# Swaps in a minibinder against phytanoyl-CoA dioxygenase

The target is a bacterial phytanoyl-CoA dioxygenase.

Target sequence: MLPVPAANIVLPAIHPAAPTLAYEKLEQGKNYWVVDDVLPNAQEVAERCFSHQAWEYGLPYQPESWPGMRFHGALLPAELAALEQRVKSLIGKDKIWMAQPPGALRLDCNVAQLVGATESSSHPHTDSRSLCRYACVIYLSPDPDPACGTSFCRLRYPNAAMGGNLVTAPYNNLLDALKVRGLPIEAWYEDLKVENVFNRMLLYKANLVHCASGYFGKELREKRLTTVFFWMAED

Starting binder sequence: MKLTEKELKENSKDFLEWLKTPEMQLAFIKQDTQQTASKVSNKVSELYFMKGLLTKEEYDEILKEKEEYRDKVFKKYGIKNDR

A model of the two together, with the target as the first chain:
Amino acid sequence: MLPVPAANIVLPAIHPAAPTLAYEKLEQGKNYWVVDDVLPNAQEVAERCFSHQAWEYGLPYQPESWPGMRFHGALLPAELAALEQRVKSLIGKDKIWMAQPPGALRLDCNVAQLVGATESSSHPHTDSRSLCRYACVIYLSPDPDPACGTSFCRLRYPNAAMGGNLVTAPYNNLLDALKVRGLPIEAWYEDLKVENVFNRMLLYKANLVHCASGYFGKELREKRLTTVFFWMAED
Amino acid sequence: MKLTEKELKENSKDFLEWLKTPEMQLAFIKQDTQQTASKVSNKVSELYFMKGLLTKEEYDEILKEKEEYRDKVFKKYGIKNDR
């Protein structure tokens, strides 16, 4: 999950060649997967997250920052290992691994993230291809707003035609591909929304354009709780 | 929904010009304003939940004032607030 980039009023210079994105039709089982009741102990995991004593608050608008609060170690080692076996089976790969960013002391995987209604908004993005090929979210709010799951988006054209939805080599992210920082939500069509359901796993190819569909909650236990995972995979 | 290659090239050129329209420039301003308001919410949440430096009443009041200010900015510049 890429941090929300800092927004500026000034648009960057536009590359002379018109930017486009590649397109891949969304198909469950091919480029995204939804698995309900994914954790056998989801209520225990959610309570462990809500009871955690040492949340870290992200620094918004810095590279690789996250909104809201987070901590590493959301799933215990045996829980994570079981999840990873499920993921390998779903994507048909023998090897997945967490990238090690240069200079990082912590991996940006296996985190709990808690975000309230006003602490962020939907910002379509892709996850950096150098750090992630598959991303995964498990929704763990006990009483979620179902509308606040995850949206997959396609680039909007002014004539209402729908454009591309993914970043491919040689580009690492949307900024590389489009040369425009942080296109507002009005530049996108929602192609598909996966609803927020307690103990639902959403797994997807990380280069697809996506965002949280929304946020909810004011009190800490009412907020949008997710666990988030990023993996590289063999090609 | 498939477009021909010619249509894609034409739409891409029109897309770049569309980003320059007043409508889309207001969309960028709206996004920037929302992100700025979100910075306040994140900081106030840190001060209240993590550092214990605010009472609940102070926390609630700052959030309310932030929302009221954002709504006033949106109204003043004709920016529609869609939540």

All structures and outcomes here are computed predictions, untested by experiment.

## 1. F28L, Q31S and K39Y

In the starting binder's second helix, F28 rests against target L11, L183 and P184. Q31 touches target P184 and hydrogen-bonds to the G182 backbone, while K39 has no consistent partner. Should the binder carry all three swaps, its predicted affinity falls sharply. No reliable placement emerges. Shortening two contacting side chains may contribute, but their effects cannot be separated.

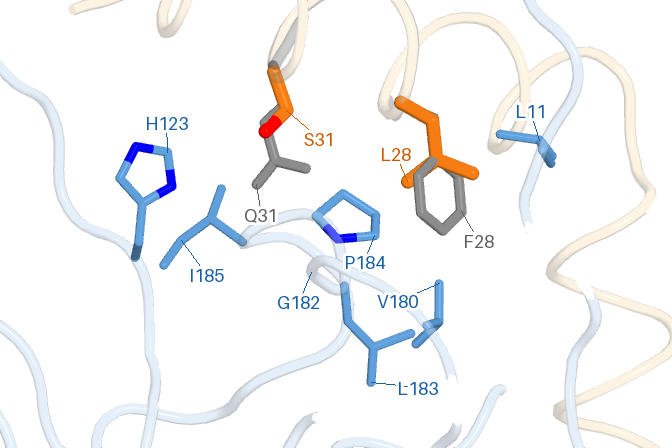
F28L and Q31S near target L11, G182, L183 and P184, with old side chains gray, new ones orange and target residues blue. Dashes in these pictures mark polar contacts in a single prediction; the description keeps to bonds found in a majority of the models.

## 2. K30H

Binder K30, in helix 2, forms a salt bridge with target E186. Relative to the incumbent, still the starting binder, K30H greatly reduces predicted binding. The binding mode becomes uncertain. Histidine is shorter and mostly uncharged, so it probably cannot sustain the bridge.

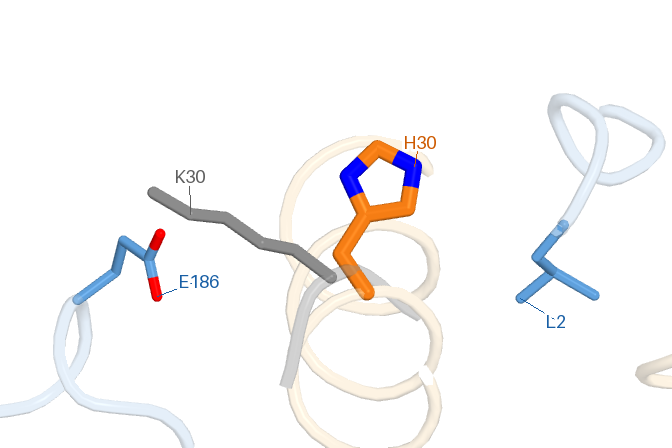
K30H with target L2 and E186.

## 3. I29Y

Binder I29, in helix 2, lies against target I9. The modelled binding outlook for I29Y is positive, and this design becomes the incumbent. Y29 contacts target V4 instead, while binder N42 loses touch with target Y57. The longer side chain may reach the target's N-terminal segment more easily.

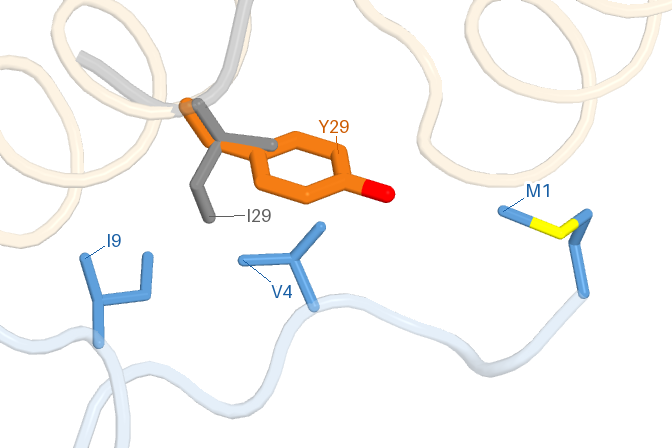
I29Y with target M1, V4 and I9.

## 4. N42S

Binder N42, in helix 2, hydrogen-bonds to the backbones of target G68 and E119. For predicted binding, N42S is essentially inconsequential, and it is not kept. S42 retains the E119 bond and touches target Y57. Binder S45 gains a hydrogen bond to target K223, while binder M50 leaves Y57. Gains and losses plausibly cancel.

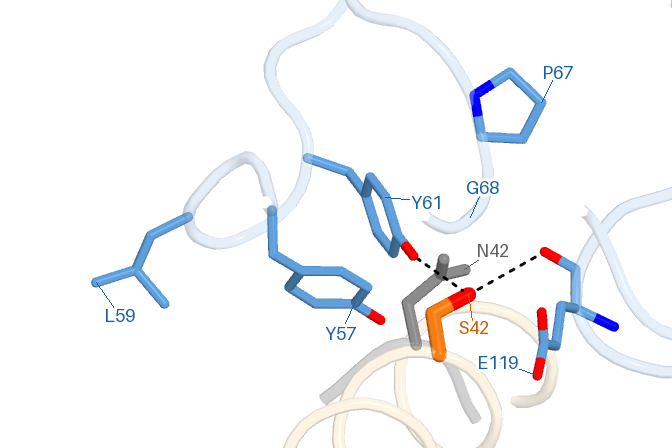
N42S with target Y57, G68 and E119.

## 5. K20N

Binder K20, in helix 1, only grazes target L11. With K20N, expected affinity drops steeply, and the binder cannot be placed with confidence. So faint a contact does not explain the loss, although asparagine's weaker preference for helices could matter.

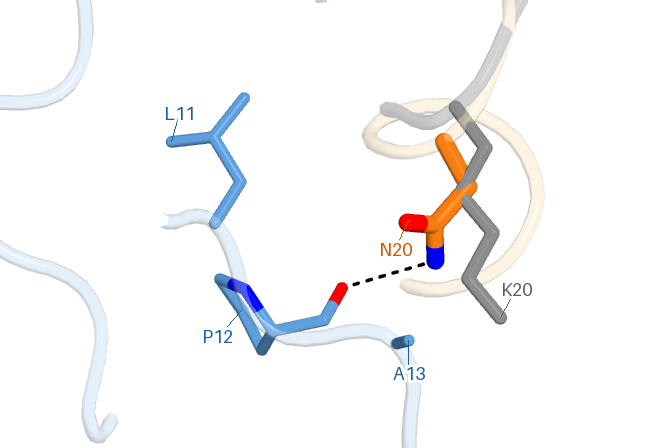
K20N with target L11, P12 and A13.

## 6. L8F

Binder L8, in helix 1, makes marginal contact with target T20. What L8F does to computed binding, relative to the incumbent, is weaken it greatly. The model settles on no dependable arrangement, and the contacts offer no clear reason.

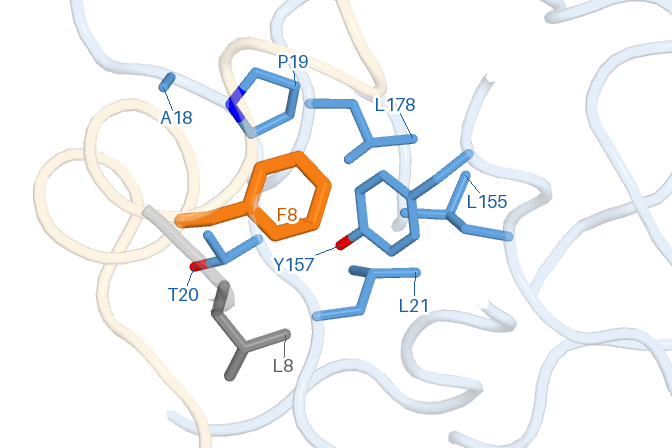
L8F in an overlay with target A18, P19, T20 and Y157.

## 7. S12L

Binder S12, in helix 1, touches target A18 and hydrogen-bonds to the P19 backbone. The predicted outlook for S12L is strongly negative. The complex is left poorly defined. Leucine removes the hydroxyl and adds bulk close to the target's main chain, either of which could be responsible.

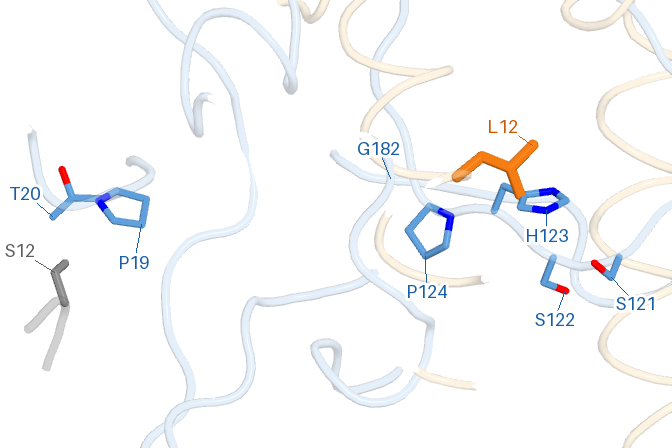
S12L in an overlay with target P19, T20 and H123.

## 8. E46F

Binder E46, in helix 2, leans on target Y57. For modelled binding, E46F is beneficial, and it joins I29Y in the incumbent. F46 contacts both Y57 and M69 of the target, a largely nonpolar patch that probably suits a ring better than a carboxylate.

Nearby, binder K43 reaches target Y57, S45 bonds to target K223, and M50 trades target Y57 for L220. Binder N42 and K56 lose their polar links to target E119 and E219, respectively.

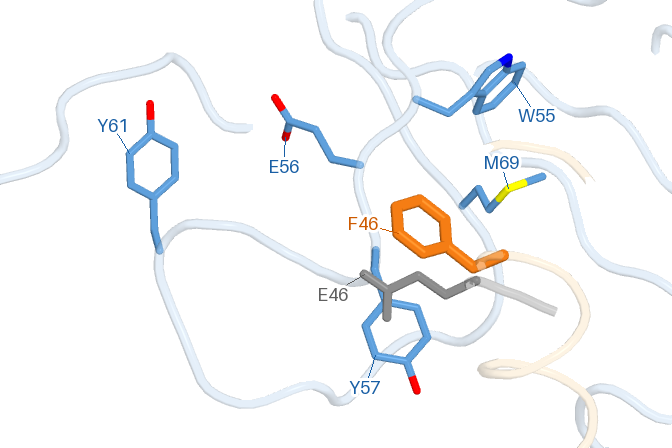
E46F with target W55, E56, Y57 and M69.

## 9. L8F, Y29I and N42S

In the incumbent, binder L8 touches target T20, and Y29 touches target P5. Binder N42 contacts target Y57 and bonds to the G68 backbone. Should the binder carry these swaps, its predicted affinity rises. This design becomes the incumbent, retaining F46 and restoring the original I29.

F8 stays on T20, I29 has no regular partner, and S42 keeps the asparagine's contacts while adding target E119. No single swap can take the credit. Alone, L8F is strongly unfavorable and N42S neutral in earlier predictions, so their effects appear to depend on the surrounding sequence.

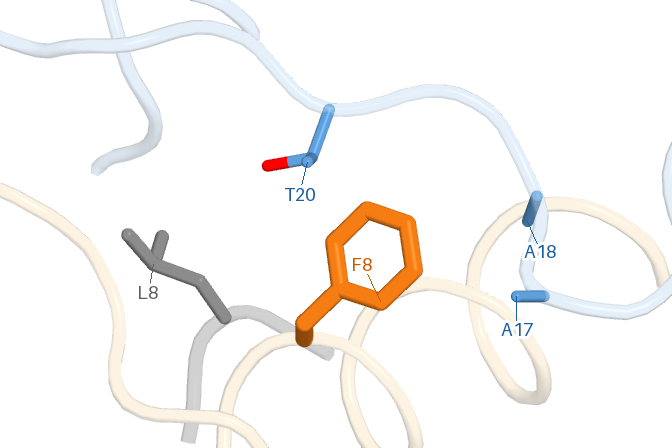
L8F in an overlay with target A17, A18 and T20.

## 10. F28I

Binder F28 now covers target L183 and P184. Relative to the incumbent, F28I does essentially nothing to predicted binding, and it is not adopted. I28 keeps only P184, but the binder shifts and its S12 settles against target P19. This may compensate, suggesting that the ring is dispensable here.

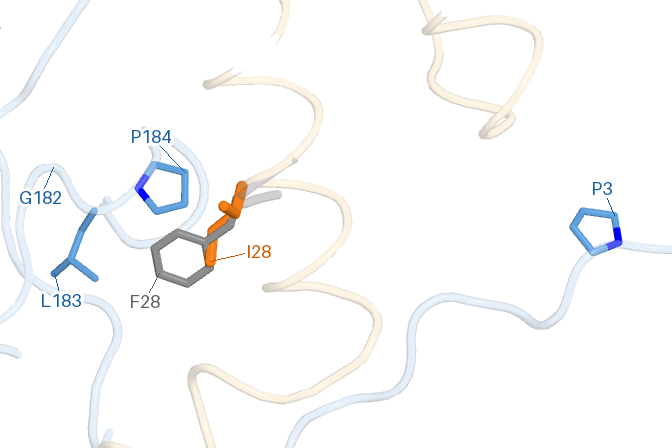
F28I with target G182, L183 and P184.

## 11. F15Y, K39Y and F46R

Binder F15, in helix 1, nestles among target L155, Y157 and L183. K39 brushes target Y57 and E64, and F46 contacts target E56, Y57 and M69. The computed outlook for the combination is negative, so the incumbent stands.

Y15 keeps Y157 but exchanges both leucines for target A18 and P19. Y39 touches target P60, and R46 retains its predecessor's partners while bonding to the target W55 backbone. Binder S41 gains packing against target T118, and S42 loses target Y57. Added polarity at two hydrophobic sites may be costly, though no swap is isolated.

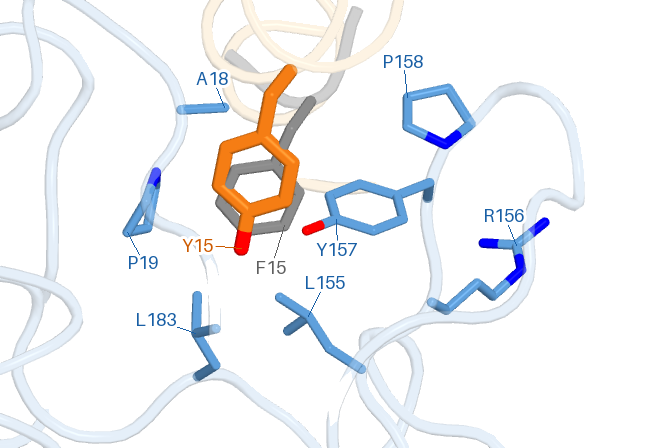
F15Y with target A18, P19, L155, Y157 and L183.

## 12. S45P

Binder S45, within helix 2, hydrogen-bonds to target E119 and K223. For predicted binding, S45P is very harmful. No trustworthy pose results. Proline lacks both the hydroxyl and a backbone amide hydrogen, so it likely removes these bonds and distorts the helix.

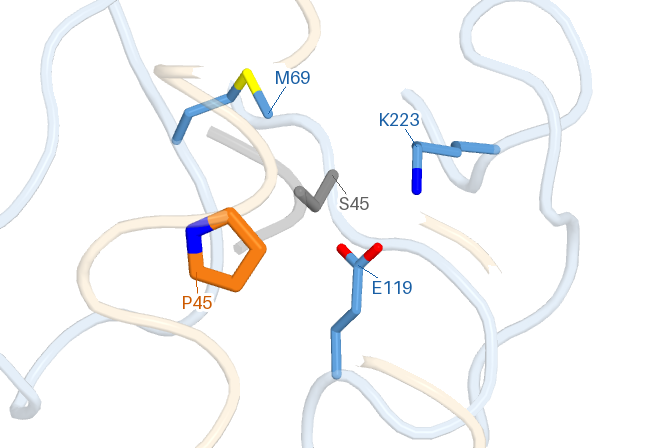
S45P in an overlay with target M69, E119 and K223.

## 13. Q31R, S38P and K43P

Along binder helix 2, Q31 and S38 bond to the backbones of target G182 and T118, respectively, and K43 lies against target Y57. With all three swaps, expected affinity falls sharply. The binder's position becomes unclear. Two prolines in the main contact helix are a plausible cause, leaving the effect of R31 unknown.

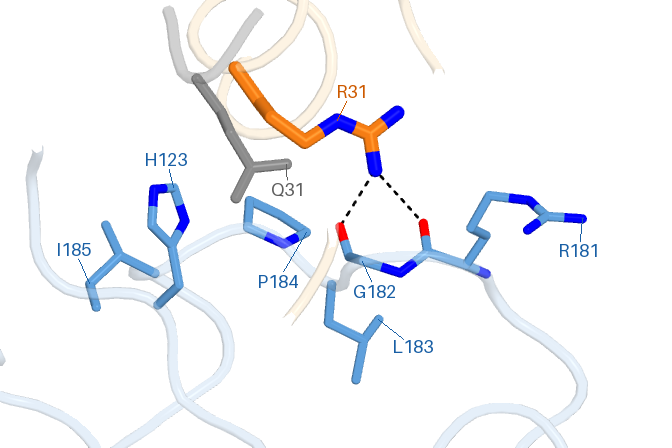
Q31R with target H123, G182, L183 and P184.

## 14. N11F, L19Y and S38D

In binder helix 1, N11 touches target Y157 and L19 touches target L183. Binder S38 bonds to the target T118 backbone beside E119 and S120. This variant greatly reduces modelled binding relative to the incumbent, and it docks in no convincing way. The rings may crowd the interface, or D38 may repel E119; these possibilities remain unresolved.

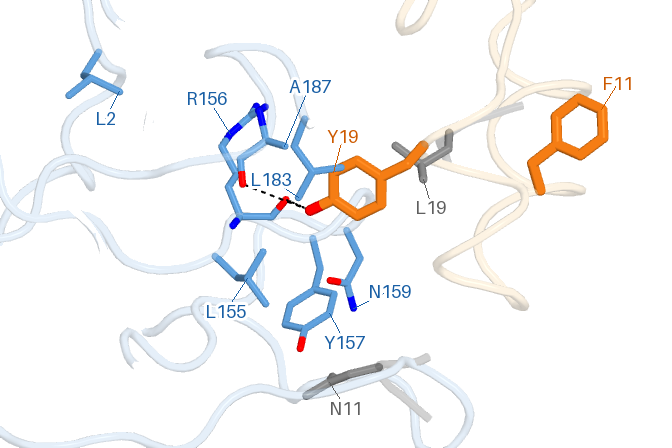
L19Y and N11F with target L155, Y157, N159 and L183.

## 15. A27K

Binder A27, in helix 2, sits against target P184 and E186. The predicted outlook for A27K is strongly negative. K27 finds no lasting partner, despite the prospect of pairing with E186. The binder moves, and its W18, Q31 and Q35 lose contacts with target R156, P184 and H123, respectively. The site probably lacks room for lysine.

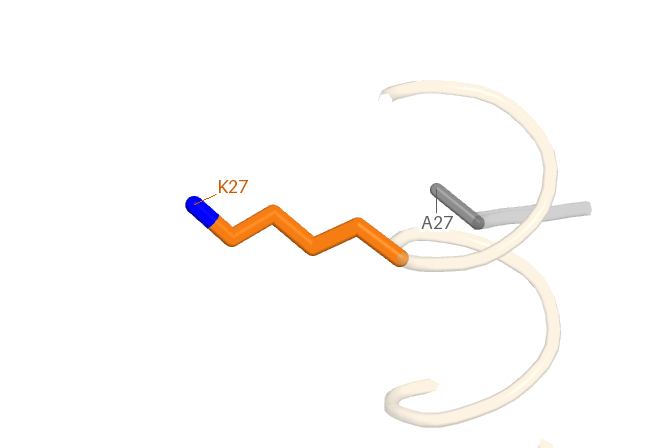
A27K in an overlay, with no target residue close enough to be drawn.

## What the predictions favor

The best design overall is design 9, which differs from the start by L8F, N42S and E46F. Its interface is modelled with confidence, and its predicted binding is far better than the starting binder's.

Final binder sequence: MKLTEKEFKENSKDFLEWLKTPEMQLAFIKQDTQQTASKVSSKVSFLYFMKGLLTKEEYDEILKEKEEYRDKVFKKYGIKNDR

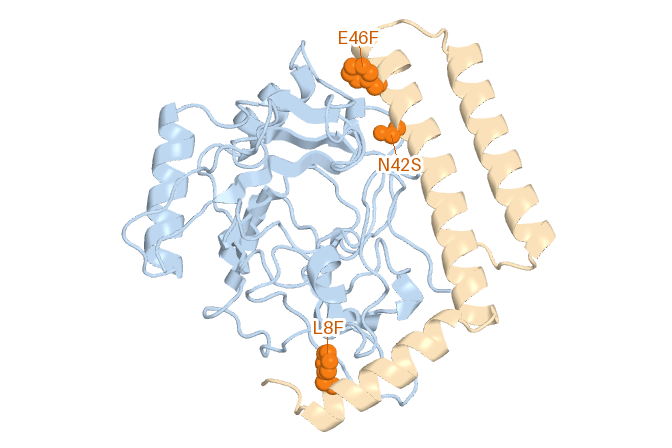
The final complex, with the target pale blue, the binder pale orange and side chains that differ from the start as orange spheres.

The predictions favor two hydrophobic clusters on the binder. F15, W18, L19, M24 and F28 cover the target's L155–P158 and L183–A187 segments, with isoleucine tolerated at binder position 28. F46, F49 and M50 cover target W55–Y57, M69 and L220. Within these clusters, the ring at position 46 has the clearest support from a single swap.

Around them, the models favor a small residue at binder position 27, a lysine at 30 facing target E186, and serines at 12 and 45. Binder Q31, Q35, S38, S41 and S42 supply further hydrogen bonds, several to the target backbone, although asparagine also serves at 42.

The predictions argue against prolines in helix 2, bulk at positions 12 and 27, and loss of the charge at 30. Even light contacts call for care: K20N is strongly disfavored, and F8 is favored only alongside other swaps.